The target was lipopolysaccharide heptosyltransferase 1 from a Gammaproteobacteria bacterium, possibly a single domain of it.

Target sequence: MRVLIIKLTSMGDLMHALPALTDAAKQIPNIEFDWVVDENFSEVPLWHPKVKSVITTNHRSWKKNIFSTSLINELKSIKSTLNNTNYDAVIDMQNNLKSAAVSFLVKDSVHGLDKDSAREYPSHLAYKFKYKISKENHAISRQRQLLALSLNYEFDAKHIDYGIHNENFETPNLDYQINIFS

Starting minibinder sequence: MEKTKTFEFEVDGKTIKIVIPEELLKKVPEEKWEKYLKQAIKIAKEAGELTPEIVNLLALAIILRSLDN

The two are predicted to dock like this:
Amino acid sequence: MRVLIIKLTSMGDLMHALPALTDAAKQIPNIEFDWVVDENFSEVPLWHPKVKSVITTNHRSWKKNIFSTSLINELKSIKSTLNNTNYDAVIDMQNNLKSAAVSFLVKDSVHGLDKDSAREYPSHLAYKFKYKISKENHAISRQRQLLALSLNYEFDAKHIDYGIHNENFETPNLDYQINIFS
Amino acid sequence: MEKTKTFEFEVDGKTIKIVIPEELLKKVPEEKWEKYLKQAIKIAKEAGELTPEIVNLLALAIILRSLDN
């Protein structure tokens, strides 16, 4: 099973998505993820062993190049890359206007939050499959619920596992040197 | 600069400029140009982020998706 995650920024939000991938891997052991992420944070998805590749966006270039061929060529390249792979599911786990732009480029049907669940950023018009998830839930729980609803499995809410290999190899000093990719 | 076309819309007392390369617009039927640009504006306005950067990004993404190759 091959799944695309759309979540672009920033460090903490990206890290808070990792437990959802661990939940999915427990229920679907052969699952593999690709991930669309801003190039400044492209290392974070790769901390999870089930992420096989990243597709990078240049967020600074987007803002700087809003009126240039450079932006168009980047969006065309992203569209081509995303659409050369047949994904079993595509989930926008960021649910904002920038991730909605990426979601519009995908040929596959995208899963995301409904209008009421992402009130401040009503990106829901980019999604075919929309889910209601309470804004009162913690950010980690909301992302775990979104992925579980999108892929139709249940997870053990009592256990949160980021899936980062450093817990298996090292002291807690951070090096989150996660040589799991080398 | 690149050959571009600028569209201006008045939205809630603000002028919103959308700039699209002419080469891209040639691939889109002219009667659909305003529809796609207004869709981008609607999404950005409903989100409370009606800025030129966001509207142009959405407009470009919507137009690129509309192309069947």

Nothing was tested at the bench: every structure and every effect on binding is a model's prediction.

Step 1 made L64I and R65E in the binder's third helix, and the variant ranked worse than the start. L64 had rested against the target's L75, K76 and L105, and R65 against its F104. The variant could not be placed reliably, so neither the altered branching nor the reversed charge could be singled out.

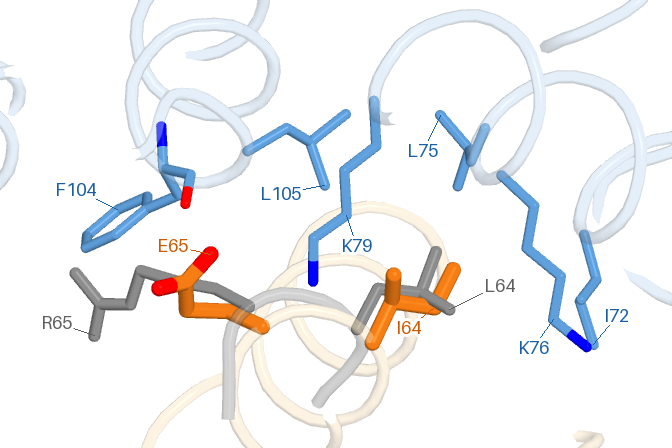
L64I and R65E near target I72, L75, K76, K79, F104 and L105, with old side chains gray, new ones orange and target residues blue. Dashes in these pictures mark polar contacts in a single prediction; the discussion ignores those that don't recur across predictions.

Step 2 tried N56E on the same helix, and computed binding went up sharply. Asparagine had touched only I66 in a target loop, whereas glutamate also reached F67, probably thanks to its extra methylene. Binder I20, P21 and L24 gathered around F67 too, while V19 left it and binder E2 lost a hydrogen bond to target T69. The edit was kept.

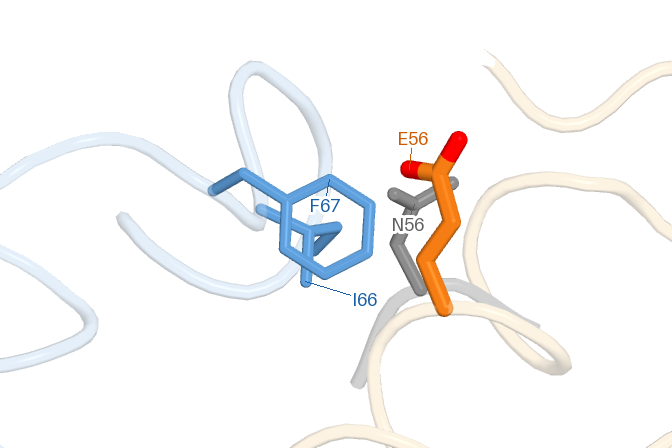
N56E beside target I66 and F67.

With E49N and I62L, step 3 ranked better and became the best design so far. In a binder loop, N49 retained the contact with target L97 and added a hydrogen bond to target E120. Removing a negative charge beside that glutamate plausibly helped. However, L62 lay against target F104 as isoleucine had, and its share of the gain was unknown.

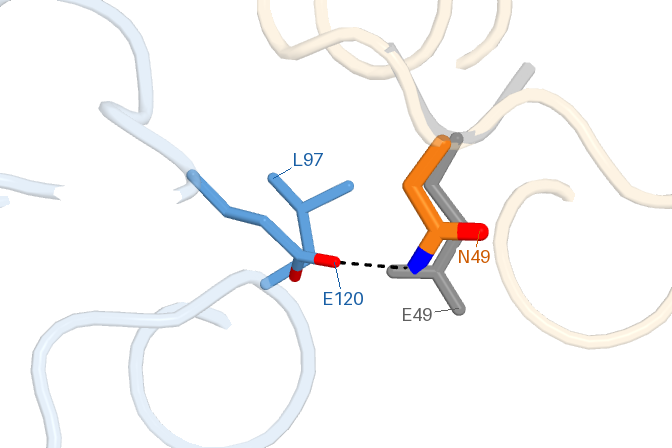
E49N beside target L97 and E120.

Step 4 combined W33V, I43M and L60Q, and computed binding rose again. On the second helix, the flexible M43 spanned target F104, P122 and L125, where isoleucine had by then reached only P122. The other edits shed contacts: V33 let go of target F67, and Q60 kept only L71 of leucine's partners F67, L71, I72 and L75. Binder E23 gained a salt bridge to target K76, while N49 lost its contacts. All three edits went forward.

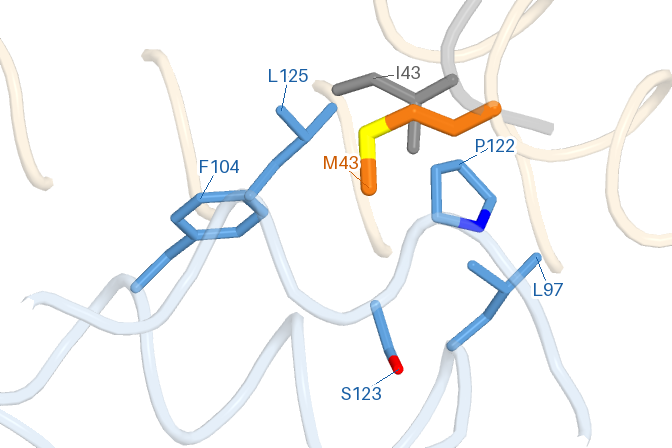
I43M among target L97, F104, P122, S123 and L125.

M43I, Q60L and R65N, in step 5, ranked far worse than the best design so far. I43 missed target P122, N65 still touched F104, and L60 regained its broad hydrophobic contacts. The E23 salt bridge disappeared. Restoring nonpolar packing at position 60 was evidently not enough to offset the accompanying changes.

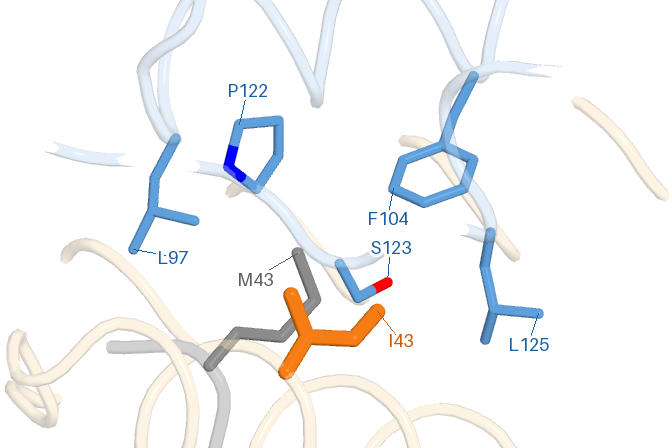
M43I among target L97, F104, P122, S123 and L125.

Computed binding also fell steeply in step 6, with M1W, M43Y and I54Y, and no dependable pose emerged. Binder M1 had made no lasting contact, but M43 had sat in the target's F104, P122 and L125 patch, and I54 against its L97 and K98. Rigid rings may have been too bulky at one or both sites.

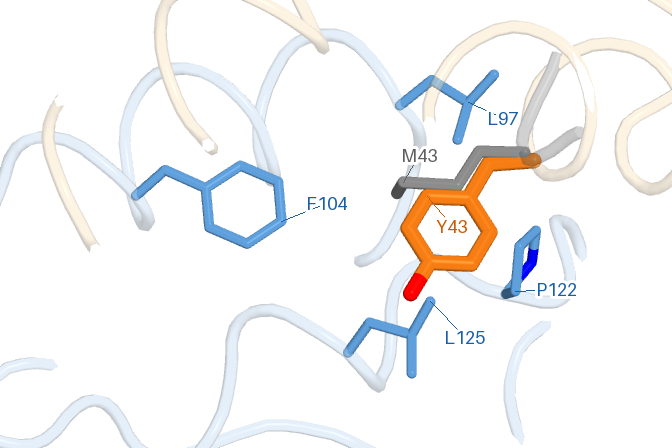
M43Y, laid onto the earlier design's pose, near target L97, F104, P122 and L125.

Step 7 paired E23R with L62M and ranked worse. On the first helix, R23 touched target I72 and hydrogen-bonded to N73, but it replaced the salt bridge to K76 with two positive charges side by side. That repulsion was a plausible cost, although M62, still against target F104, could also have contributed.

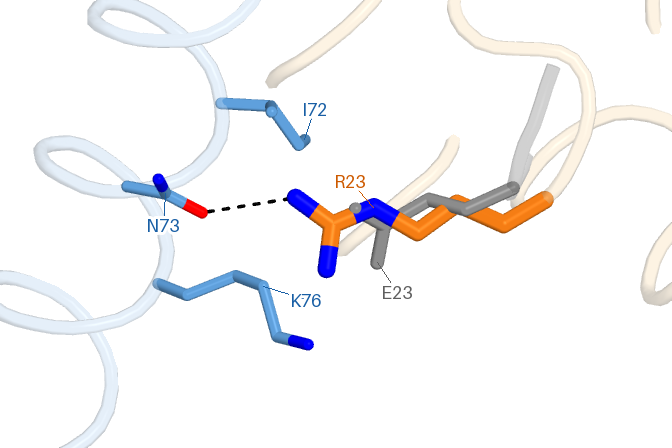
E23R beside target I72, N73 and K76.

In step 8, E31S, M43I and Q60A sent computed binding down. Binder position 31 stayed clear of the target. I43 held target P122 and L125 without reaching F104, and the small A60 touched F67 in place of L71. Both returns to isoleucine had now covered less of the patch than methionine, though neither was tested alone.

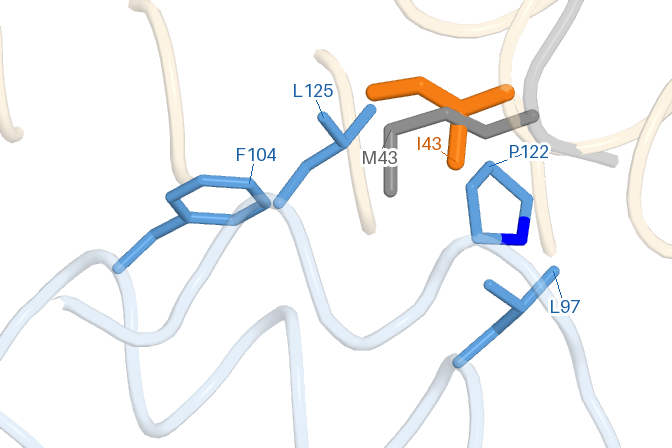
M43I near target L97, F104, P122 and L125.

Step 9, Q60A with R65D, likewise ranked worse. A60 again traded target L71 for F67, and D65 remained against F104. Binder I18, I20 and P21 moved onto F67 as P21 and L64 left target I72, suggesting a shifted pose. A short carboxylate may also have been a poor partner for the phenyl ring of F104.

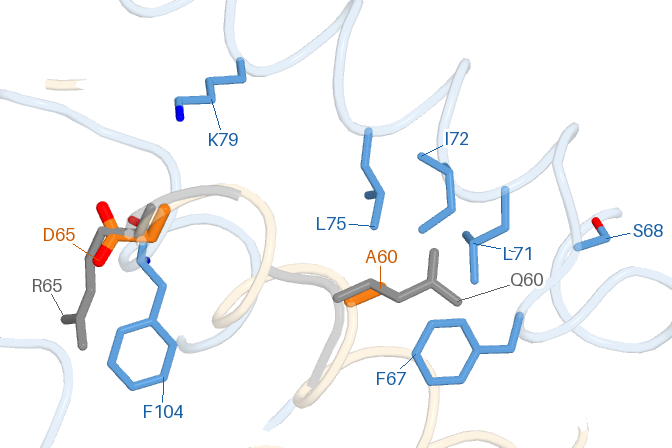
Q60A and R65D with target F67, S68, L71, I72, L75, K79 and F104.

A44K and Q60S left computed binding about level in step 10 and were not kept. K44 leaned on target L97, which alanine had only grazed, and S60 touched I72 instead of L71. The E23 salt bridge was lost, as was a like-charge approach between binder K27 and target K76. A small polar residue thus seemed tolerable at position 60, at least alongside K44.

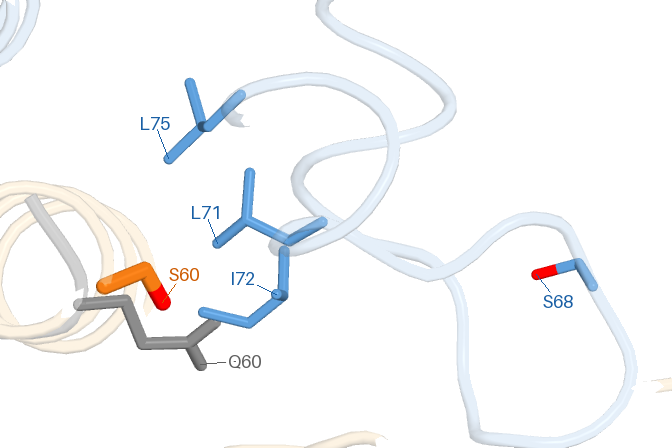
Q60S near target S68, L71, I72 and L75.

Step 11 introduced M43D, E56M and R65H, and the variant ranked far worse, with no trustworthy placement on the target. Aspartate put a charge where M43 had met a hydrophobic patch, a likely penalty. Yet the design also lost E56, by then only brushing target S68 and L71, and the arginine against F104, so the cause remained open.

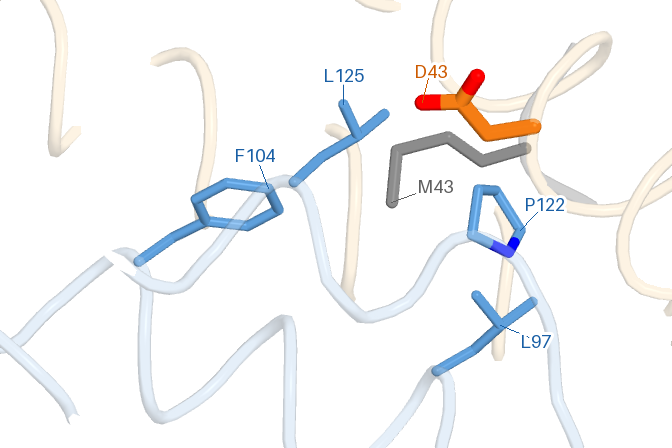
M43D, laid onto the earlier design's pose, near target L97, F104, P122 and L125.

The lone edit of step 12, I54M, made no real difference to the ranking. Methionine met target L97 and K98 just as isoleucine had, suggesting that either aliphatic shape suited this spot on the third helix. I54 stayed.

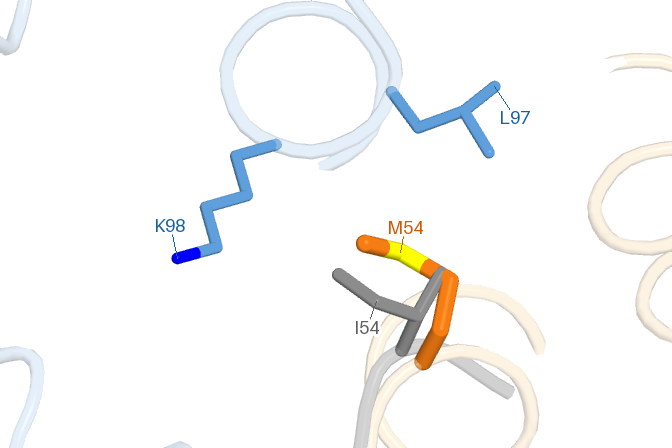
I54M beside target L97 and K98.

Step 13 made F9K and I18N in the binder's two strands, and computed binding went up. Neither position held a steady target contact before or after, so direct contacts did not explain the gain. The strands may have resettled, since binder K17 and V19 now met target F67, and P21 met T69. Both edits were retained, even though the E23 salt bridge was gone.

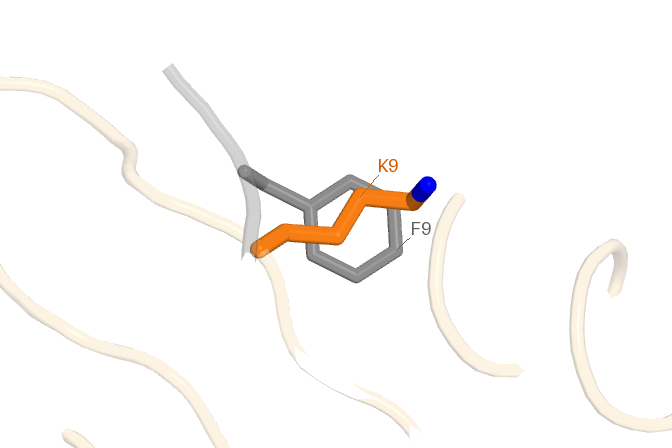
F9K, with no target residue close enough to be drawn.

L57V and R65W ranked better in step 14, giving a new best design so far. Leucine had touched target W62, L75, K98 and A101, while the smaller V57 touched W62 and L71. W65 took over the contact with target F104, where a broad aromatic face could plausibly pack well. Binder L64 gained a backbone hydrogen bond to target K79, and M43 left F104. Neither edit could be credited alone.

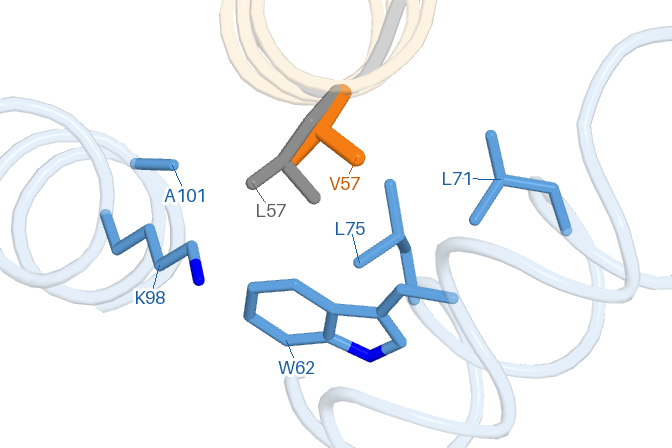
L57V among target W62, L71, L75, K98 and A101.

Step 15 tried E46D and L67F, and computed binding dropped a long way. Binder E46 had lain against target Y121, and binder L67 had only skimmed target K79. Aspartate may have been too short or phenylalanine too large, but no reliable pose was available to tell.

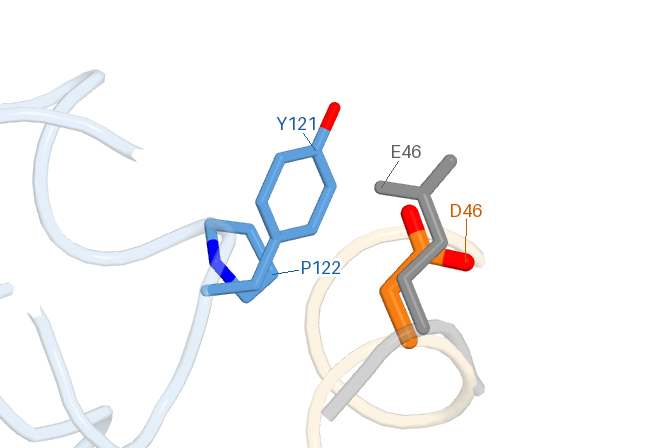
E46D, laid onto the earlier design's pose, near target Y121 and P122.

The best design overall came from step 14. It ranked far better than the start, had a confidently predicted interface, and carried F9K, I18N, W33V, I43M, E49N, N56E, L57V, L60Q, I62L and R65W.

Final sequence: MEKTKTFEKEVDGKTIKNVIPEELLKKVPEEKVEKYLKQAIKMAKEAGNLTPEIVEVLAQALILWSLDN

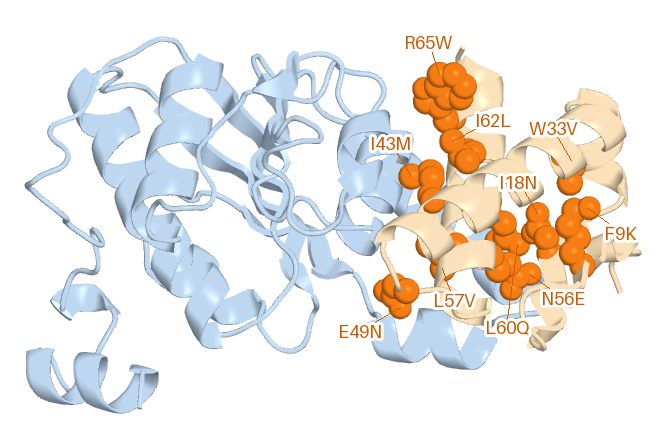
The whole final complex, with the target pale blue, the binder pale orange and side chains that differ from the start as orange spheres.

For this target, the predictions favored a binder whose third helix laid mostly nonpolar side chains along the target's helices. Binder I54 and L58 covered target L97, V57 met W62 and L71, A61 met A101, and L64 reached I72, L75, K76 and L105. Target F104 was served by L62 and the aromatic W65. From the second helix, the favored partners were a flexible M43 for target P122 and L125, and E46 for Y121.

The clearest single preference was glutamate at binder position 56, which in the final model packed against target I66, F67 and L71 and hydrogen-bonded to the F67 backbone. Binder K17, V19 and P52 also surrounded that ring. Polar side chains had other roles as well: Q60 hydrogen-bonded to the backbone of target I72, and D68 paired with target K79.

The predictions leaned against aspartate, tyrosine or a return to isoleucine at binder position 43, tyrosine at 54, alanine at 60, acidic or small polar residues at 65, arginine at 23 beside target K76, and the pairing of D46 with F67 in the binder. Each of these was tried together with other edits, so they were cautions rather than isolated effects.